The target was the DinB-like domain-containing protein from Bacillales.

Target sequence: MDRKDIFLEQLLACHNENNWFVSLQSALDGLTEEQASWKDTDATNSIWEIVNHLIFWNDRILKRFYGFAAQEQIKNNDDTFQNIRNLDWHATVAQIDTIMEKWQTALHNCDETKLALSQSAETEETWTSVLLNFTIHNAYHIGQVISIRKQQGSWEREHGVH

Starting antibody Fv, numbered sequentially along each chain: VH: QVQLVQSGAEVKKPGSSVKVSCKASGYTFIYYYIHWVRQAPGQGLEWMGEINPKDGKTDYNQRFKGRVTITADESTSTAYMELSSLRSEDTAVYYCARSRRGLGIGFDIWGQGTLVTVSS VL: DIVMTQTPLSLSVTPGQPASISCRSSQSLDSEEYYFQLHWYLQKPGQSPQLLIYEAVFQFSGVPDRFSGSGSGTDFTLKISRVEAEDVGVYYCMQSVQSPYTFGQGTKLEIK

Structure prediction before any mutation:
Amino acid sequence: MDRKDIFLEQLLACHNENNWFVSLQSALDGLTEEQASWKDTDATNSIWEIVNHLIFWNDRILKRFYGFAAQEQIKNNDDTFQNIRNLDWHATVAQIDTIMEKWQTALHNCDETKLALSQSAETEETWTSVLLNFTIHNAYHIGQVISIRKQQGSWEREHGVH
Amino acid sequence: QVQLVQSGAEVKKPGSSVKVSCKASGYTFIYYYIHWVRQAPGQGLEWMGEINPKDGKTDYNQRFKGRVTITADESTSTAYMELSSLRSEDTAVYYCARSRRGLGIGFDIWGQGTLVTVSS
Amino acid sequence: DIVMTQTPLSLSVTPGQPASISCRSSQSLDSEEYYFQLHWYLQKPGQSPQLLIYEAVFQFSGVPDRFSGSGSGTDFTLKISRVEAEDVGVYYCMQSVQSPYTFGQGTKLEIK
């Protein structure tokens, strides 16, 4: 199994193919705008804010993967949770779904040798290392989404795996 | 099934108006812009304008100088394009198409087209 | 308005051979929020246009792998690695970076 096949499986597990844990698609299924906006305290993130954060990083890394121009440096990680584009909840869900499909296309079509290359001339971090970390980052935040749904009462036992 | 189904072909006289309908099904109507694109016989594609069905806001190709009016009825999931002061050069197939609001996917679903013939 | 120029306007291809269609815009198609706002459509004979490639490089759902897009800025290319009989029709590029959205003139692909 090539490295890109491994990462493709990881991306699918995070996107829309339930495996050892529910995918993001399953984790977001049936959420209303009110449920997505809900916060336990002002110090915590809502599900919507977490999805904005996933959009930001998955899209930013994908643009680098396609060799698009360097993007503006972020000042504060907290800004990545904001709804900068003023999208409604349903547009936000469509956006992350589309970005995940773009990633599947990108890995399916890339040359396996690209994964051993550095992501830029200024770093030794390979695309293999980047993909390892961002797929784990996706799974981490899916877990947060499920935890918030359980806390707010919008998660039913039948949504899980097993 | 996601689809856009348009009203039937029309024959019109110069100076009159035509109103073409585009009924959406299989998806949530207000999440997508509806665009209108025409194609004269043997010619390419020309964008006429768009509407956001959520708020009714439109954007028109100024080439039509206010002759085009695009509307949407959320209760019936139907968009309409009205072209007034018809001329013979308005003879074309008129398409509706959708694009996802907030995404850069382009026009992913198109209607079957409506032939409008303008002749005296 | 942004002018989209396609070349060639017509091509005739032996089945199994590659084809390449160029699209050049009068202005850069960069977007602040998206990728290059350049899309490719195929209009088969007697049919509505259908989306093939969006944002210059992404295959739309259900589009065969033999279709690929590339390019940046003002210069974009659609490639078909091995032309099949079902690929016959007229290919259009379209920009959606600014209103009015504009199409290229079309490229008619025929089988030799």
């Amino acid at each position: 199994m090539d490295r890109k096949d491994i990462f493709l499986e990881q991306l699918l597990a995070c996107h829309n193919e339930n495996n050892w844990f529910v995918s993001l698609q399953s984790a977001l299924d049936g959420l209303t705008e009110e449920q997505a906006s809900w916060k336990d305290t002002d110090a915590t993130n809502s599900i919507w804010e977490i999805v904005n954060h996933l959009i930001f990083w998955n899209d930013r890394i994908l643009k680098r993967f396609y060799g698009f121009a360097a993007q503006e440096q972020i000042k504060n990680n907290d800004d990545t949770f904001q709804n900068i584009r003023n999208l409604d909840w349903h547009a936000t869900v469509a956006q992350i779904d589309t970005i995940m499909e773009k990633w599947q296309t990108a890995l399916h079509n890339c040359d396996e040798t690209k994964l051993a290359l550095s992501q830029s001339a200024e770093t030794e971090e390979t695309w293999t290392s980047v993909l390892l970390n961002f797929t784990i980052h996706n799974a981490y935040h899916i877990g947060q989404v499920i935890s918030i749904r359980k806390q707010q009462g919008s998660w039913e036992r039948e949504h899980g795996v097993h | 099934q996601v689809q856009l189904v348009q009203s039937g072909a029309e024959v019109k006289k110069p100076g009159s108006s035509v109103k073409v309908s585009c009924k959406a099904s299989g998806y949530t109507f207000i999440y997508y812009y509806i665009h209108w694109v025409r194609q004269a016989p043997g010619q390419g594609l020309e964008w006429m304008g768009e509407i956001n069905p959520k708020d009714g806001k439109t954007d028109y190709n100024q080439r039509f100088k206010g002759r085009v009016t695009i509307t949407a009825d959320e209760s019936t999931s139907t968009a309409y394009m009205e072209l007034s002061s018809l001329r013979s050069e308005d003879t074309a197939v008129y398409y509706c198409a959708r694009s996802r609001r907030g995404l850069g996917i382009g026009f992913d679903i198109w209607g079957q087209g409506t032939l409008v013939t303008v002749s005296s | 308005d942004i002018v989209m120029t396609q070349t060639p306007l017509s091509l005739s291809v032996t089945p199994g051979q590659p084809a390449s269609i160029s699209c050049r815009s009068s202005q850069s198609l960069d977007s602040e929020e998206y990728y290059f706002q350049l899309h490719w459509y195929l209009q088969k004979p007697g049919q509505s246009p259908q989306l093939l490639i969006y944002e210059a490089v992404f295959q739309f759902s259900g589009v065969p792998d033999r279709f690929s897009g590339s390019g940046s800025g003002t210069d974009f290319t659609l490639k078909i690695s091995r032309v099949e009989a079902e690929d016959v029709g007229v290919y259009y590029c379209m920009q959606s970076v600014q209103s009015p959205y504009t199409f290229g003139q079309g490229t008619k692909l025929e089988i030799k």

All structures and effects reported here were predicted by computation rather than measured.

The first variant combined heavy Tyr31 to Asp in CDR-H1 with light Glu33 to Trp in CDR-L1, and computed binding went up. The tyrosine had hydrogen-bonded to and packed against target His90, which the aspartate only grazed. The tryptophan extended the glutamate's contact with target Arg85 to the neighbouring Ile84. This added nonpolar contact may have helped, but neither mutation was tested alone. The variant became the parent, the design on which further mutations were made.

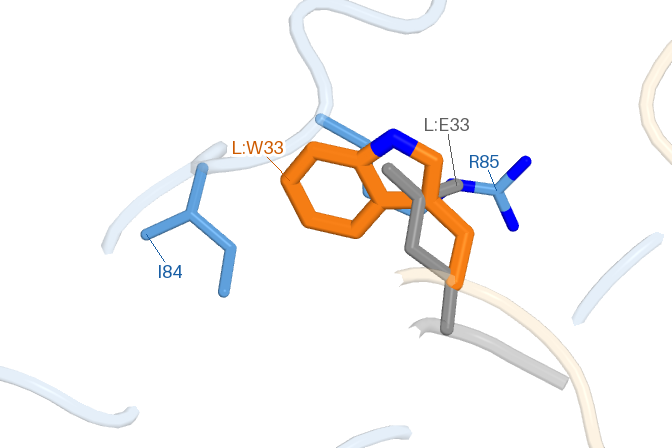
Light Glu33 to Trp beside target Ile84 and Arg85, with the old side chain gray, the new one orange and target residues blue. Each close-up shows one of several predicted models, with close polar atoms joined by dashes; the description keeps to bonds found in a majority of the models.

Changing heavy Asp31 to Tyr and light Trp33 to Asn lowered computed binding. The variant could not be placed reliably on the target, so its contacts were unknown. Asparagine offers much less surface than tryptophan and may have given up the packing against target Ile84 and Arg85.

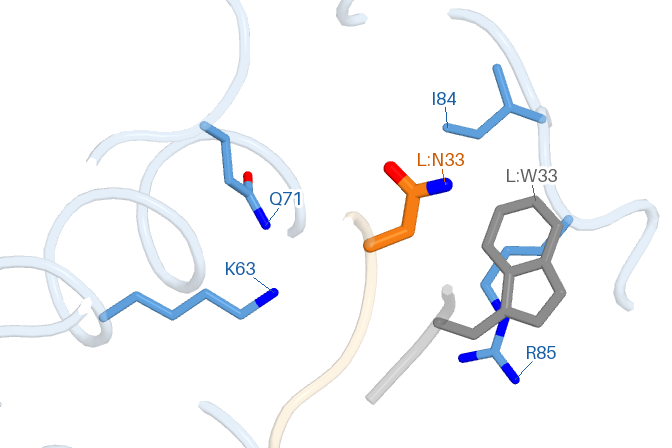
Light Trp33 to Asn, overlaid on the parent's pose, with target Lys63, Gln71, Ile84 and Arg85.

With light Tyr34 to Gly, in CDR-L1, computed binding rose. The tyrosine's hydrogen bond and packing with target Arg85 were lost, and the glycine only skimmed target Lys63 and Phe68. Nearby, the backbone of light Trp33 gained a hydrogen bond to target Lys63, while light Tyr35 lost its bond to that lysine's backbone. Removing the ring perhaps let the loop settle more favourably. This variant became the parent.

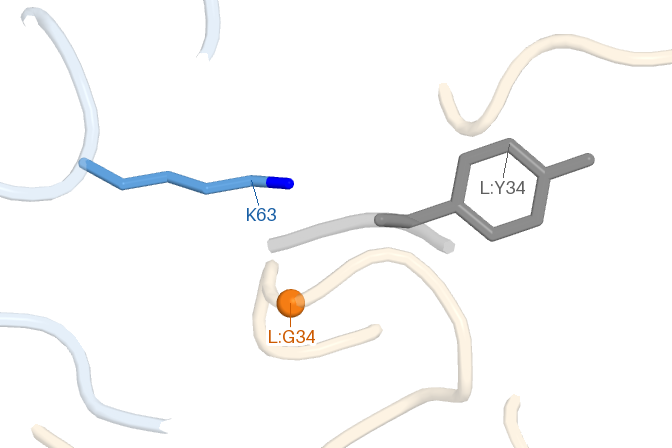
Light Tyr34 to Gly near target Lys63, with the old binder overlaid on the new pose.

Heavy Ile105 to His in CDR-H3, paired with light Gly34 to Glu, sent computed binding sharply down. The histidine did not maintain the isoleucine's packing against target Thr98, and the glutamate remained as marginal as the glycine. Light Tyr35 gained contact with target Leu62, but light Trp33 and the heavy Gly102 backbone lost their hold on target Arg85, and heavy Arg100 lost a hydrogen bond to the target His90 backbone.

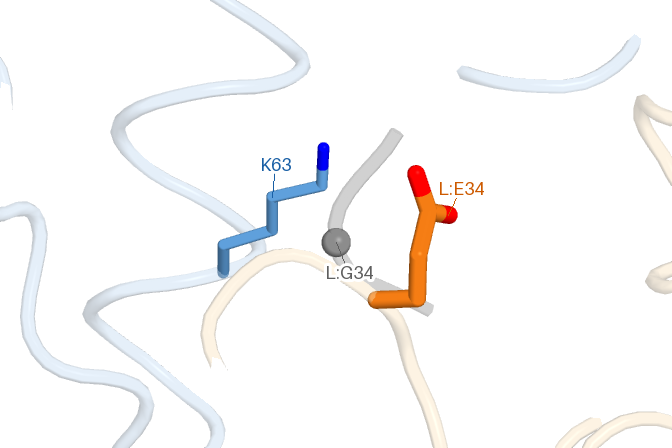
Light Gly34 to Glu beside target Lys63.

A large fall in computed binding followed light Trp33 to Ser together with light Tyr35 to Ile. In the parent, this CDR-L1 tyrosine hydrogen-bonded to target Asp59 and lay against Asp59, Lys63 and Phe68. No dependable complex was predicted, but isoleucine has neither the ring nor the hydroxyl behind those contacts, and serine lacks the tryptophan's broad face.

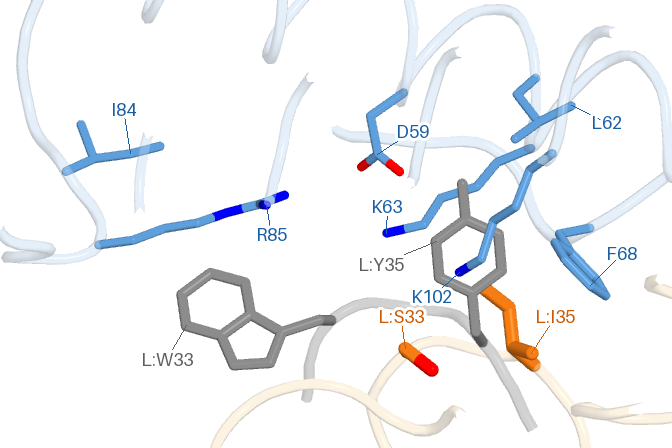
Light Tyr35 to Ile and Trp33 to Ser, with target Asp59, Lys63, Phe68, Ile84 and Arg85.

When light Trp33 to Gly was combined with light Gln59 to His in CDR-L2, computed binding went down. The histidine packed against target Thr105 and made hydrogen bonds with it and target Asn109, both of which the glutamine had scarcely reached. The glycine kept the backbone bond to target Lys63 but gave up Ile84 and Arg85, and the bonds from heavy Arg100 and Gly102 also disappeared. These losses apparently outweighed the new contacts.

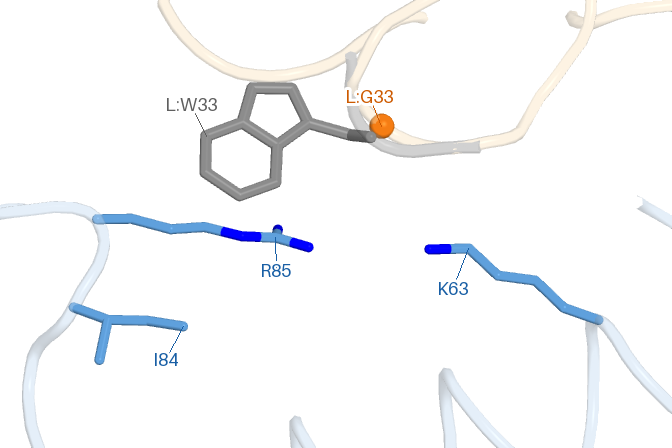
Light Trp33 to Gly, with target Lys63, Ile84 and Arg85.

Light Tyr35 to Arg, on its own, greatly reduced computed binding. Arginine could in principle pair with target Asp59, but the model found no convincing placement for the variant. A flexible, positive side chain may be a poor substitute for a ring lying against target Lys63 and Phe68.

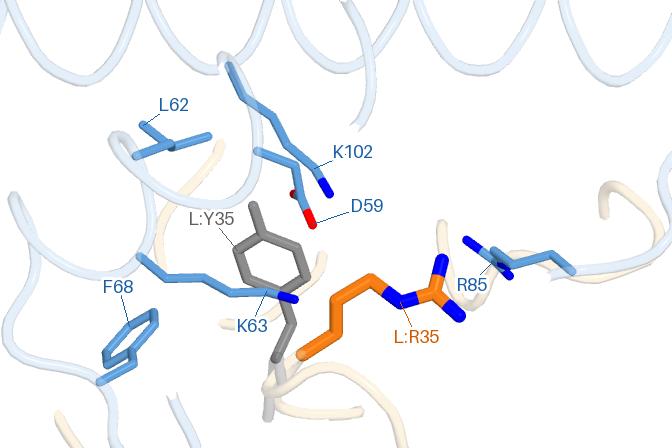
Light Tyr35 to Arg, overlaid on the parent's pose, with target Asp59, Lys63 and Phe68.

The single mutation heavy Ile105 to Ala brought computed binding far down. The resulting pose was uncertain, but alanine was probably too short to cover target Thr98 as isoleucine had. Threonine has a methyl group as well as a hydroxyl, so it can make a good partner for an aliphatic side chain.

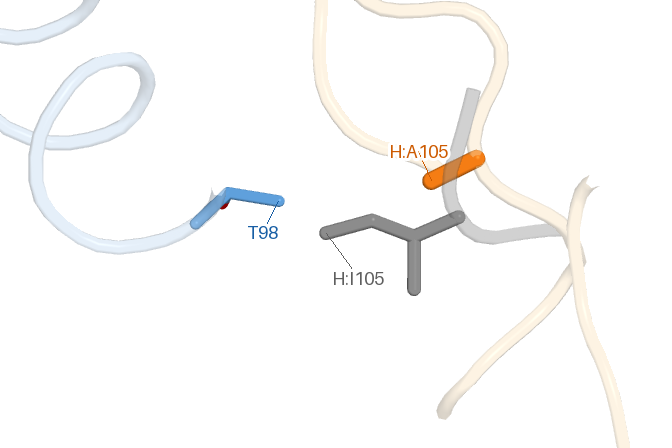
Heavy Ile105 to Ala beside target Thr98.

In the variant carrying heavy Arg100 to Gly in CDR-H3 and light Tyr35 to Trp, computed binding dropped steeply. The tryptophan kept the hydrogen bond to target Asp59 and spread onto target Leu62, Tyr66 and Lys102. The glycine, however, lost the arginine's contacts with target His90 and Ala91, and heavy Gly102 no longer bonded to target Arg85. The damage may have arisen in CDR-H3, although the two effects could not be separated.

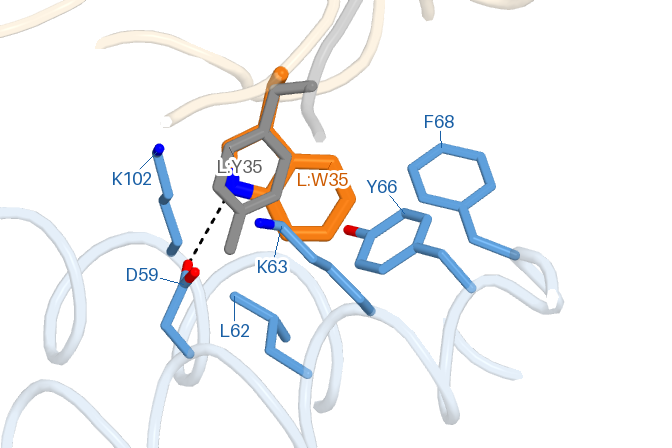
Light Tyr35 to Trp among target Asp59, Leu62, Lys63, Tyr66, Phe68 and Lys102.

Light Trp33 to Ala with light Tyr35 to Glu left computed binding far below that of the parent. There was no trustworthy structure to inspect. Two aromatic surfaces had been removed from CDR-L1, and the glutamate would presumably have faced the like charge of target Asp59.

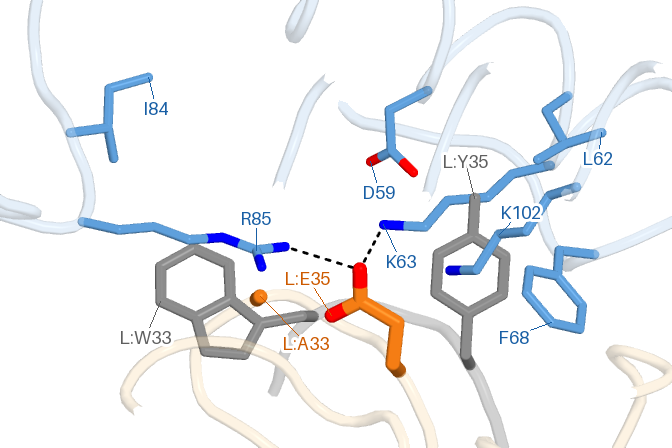
Light Tyr35 to Glu and Trp33 to Ala, with target Asp59, Lys63, Phe68, Ile84 and Arg85.

Light Tyr54 to Gly in the framework and light Phe58 to Gln in CDR-L2 together caused a large decline in computed binding. Both rings had rested against target Lys102, and the phenylalanine also covered target Leu62, Tyr66 and Thr105. The new contacts could not be assigned, but glycine and glutamine seemed unlikely to replace so much nonpolar packing.

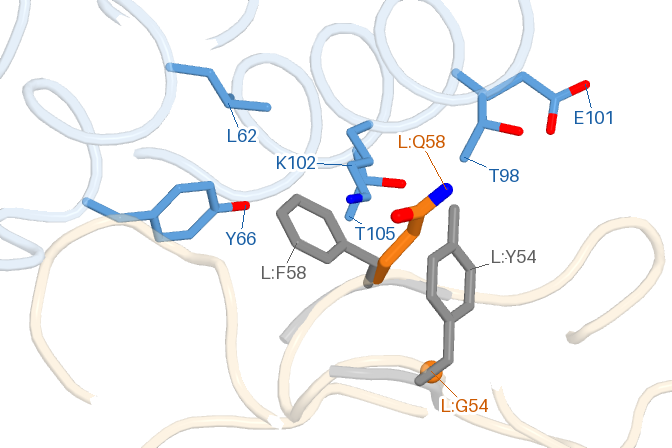
Light Phe58 to Gln and Tyr54 to Gly, overlaid on the parent's pose, with target Leu62, Tyr66, Lys102 and Thr105.

After light Tyr54 to Asn alone, computed binding fell heavily. Although the pose was unresolved, the result showed that this framework position mattered to the prediction in its own right. An aromatic ring can lie along the methylene chain of target Lys102, which a short amide probably could not do.

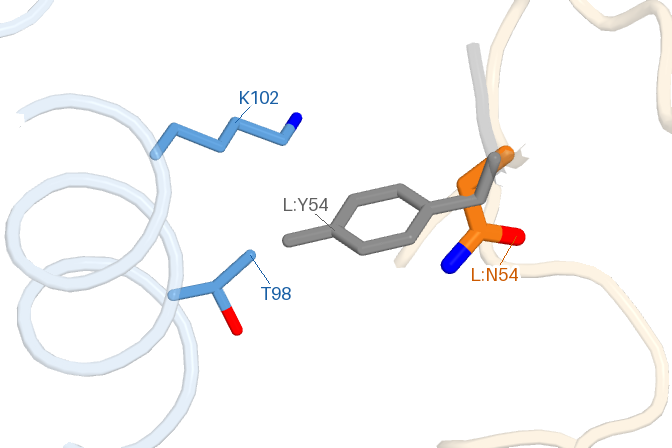
Light Tyr54 to Asn near target Thr98 and Lys102.

Mutating light Tyr35 to Asp drove computed binding sharply lower. The aspartate formed a salt bridge with target Lys63 but sat close to the negatively charged target Asp59, and heavy Gly102 lost its bond to target Arg85. The ion pair appeared insufficient to offset the repulsion and the missing ring.

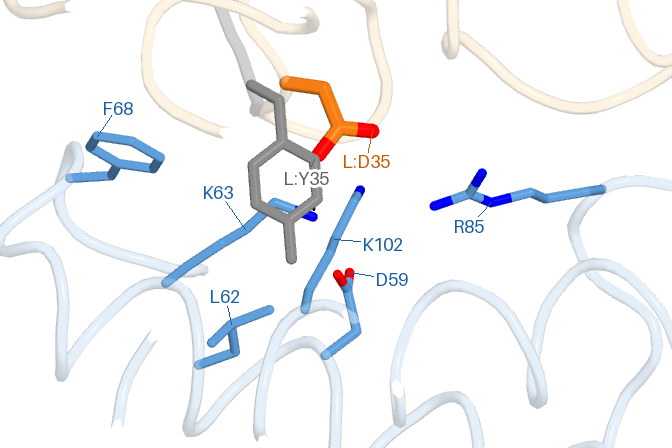
Light Tyr35 to Asp, with target Asp59, Lys63, Phe68 and Arg85.

For light Tyr35 to Asn, computed binding was much reduced. No binding mode emerged with confidence. Because asparagine is neutral and can form hydrogen bonds, the result suggested that the site beside target Asp59 and Phe68 also needed the tyrosine's reach and flat surface.

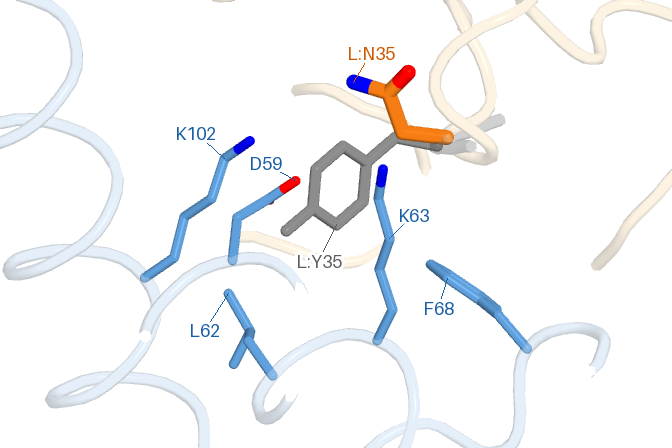
Light Tyr35 to Asn, with target Asp59, Leu62, Lys63, Phe68 and Lys102.

Heavy Arg101 to Gly in CDR-H3, made with light Tyr35 to Leu, cut computed binding severely. The arginine had made only glancing contact with target Asp88 in the parent, whereas leucine could not reproduce the tyrosine's hydrogen bond to target Asp59. The light-chain mutation was thus a plausible cause, but without a reliable pose or separate variants this remained an inference.

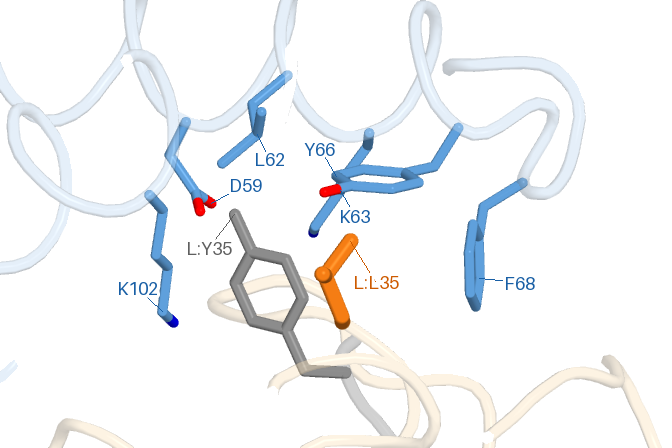
Light Tyr35 to Leu among target Asp59, Leu62, Lys63, Tyr66, Phe68 and Lys102.

Heavy Leu103 to Thr in CDR-H3, made with light Trp33 to Glu, raised computed binding greatly. The threonine kept the leucine's contact with target Ala94 and exchanged target Gln95 for Thr98. The glutamate gave up target Ile84, retained the backbone bond to Lys63 and the packing against Arg85, and added a salt bridge to that arginine. Heavy Asp31 and Arg100 also settled against target His90 and Ala94, respectively. Charge pairing and a better-fitting CDR-H3 may both have contributed, and the variant became the parent.

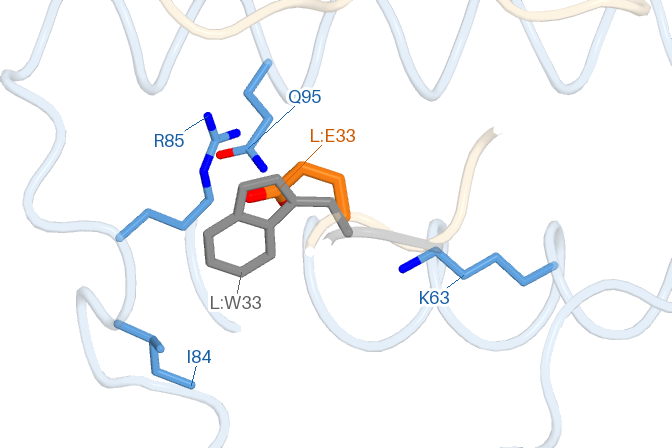
Light Trp33 to Glu, with target Lys63, Ile84, Arg85 and Gln95.

With light Gly34 to Leu and, in CDR-L2, light Glu55 to Asp, computed binding decreased. The leucine merely brushed target Lys63 and Arg85, and the shorter aspartate preserved the salt bridge to target Lys102. The contacts offered no clear explanation, and neither mutation was kept.

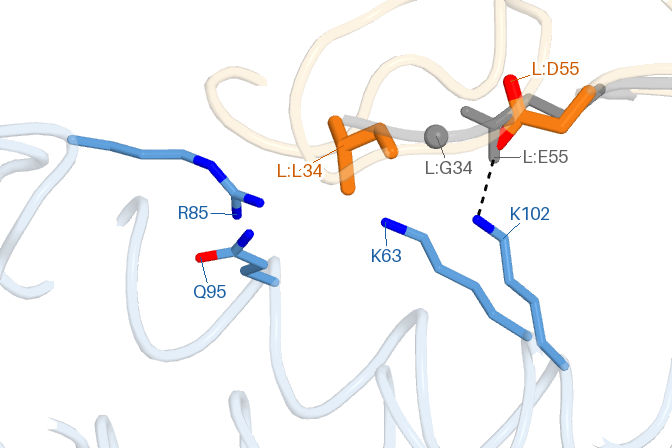
Light Gly34 to Leu and Glu55 to Asp, with target Lys63, Arg85, Gln95 and Lys102.

The best design overall carried heavy Tyr31 to Asp, heavy Leu103 to Thr and light Tyr34 to Gly, with light position 33 back at its original glutamate. Its computed binding was far above that of the starting antibody, and its interface was predicted with confidence.

Final sequence: VH: QVQLVQSGAEVKKPGSSVKVSCKASGYTFIDYYIHWVRQAPGQGLEWMGEINPKDGKTDYNQRFKGRVTITADESTSTAYMELSSLRSEDTAVYYCARSRRGTGIGFDIWGQGTLVTVSS VL: DIVMTQTPLSLSVTPGQPASISCRSSQSLDSEEGYFQLHWYLQKPGQSPQLLIYEAVFQFSGVPDRFSGSGSGTDFTLKISRVEAEDVGVYYCMQSVQSPYTFGQGTKLEIK

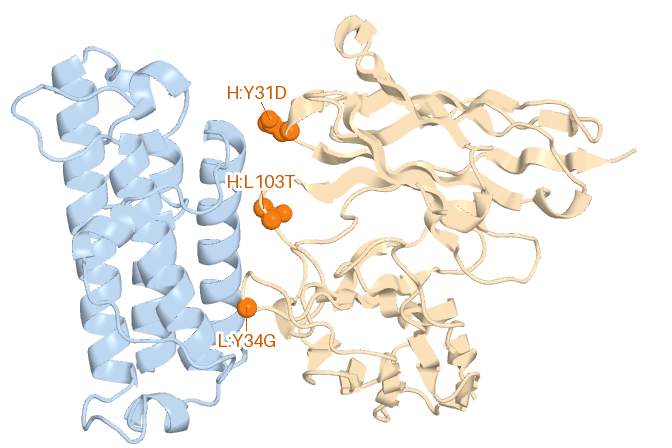
The whole final complex, with the target pale blue, the binder pale orange and side chains that differ from the start as orange spheres.

Taken together, the predictions favoured a binder that laid light-chain aromatic rings against the target's helices. Light Tyr35 supplied a hydroxyl for target Asp59 and a ring for Lys63 and Phe68, while light Tyr54 and Phe58 packed around target Lys102, although Phe58 was never mutated alone. In the heavy chain, the preferred side chains were a branched aliphatic Ile105 against target Thr98 and a compact Thr103 against target Ala94 and Thr98. Complementary charges completed the modelled interface, with light Glu33 paired to target Arg85, light Glu55 to target Lys102, and heavy Lys54 and Arg101 to target Asp88.

The predictions also preferred glycine to tyrosine at light position 34, despite the tyrosine's direct contacts. They disfavoured charged or small polar residues at light position 35, loss of the ring at light position 54 and shortening of heavy Ile105. On the weaker evidence of paired mutations, they also argued against small neutral residues at light position 33 and glycine in place of heavy Arg100 or Arg101.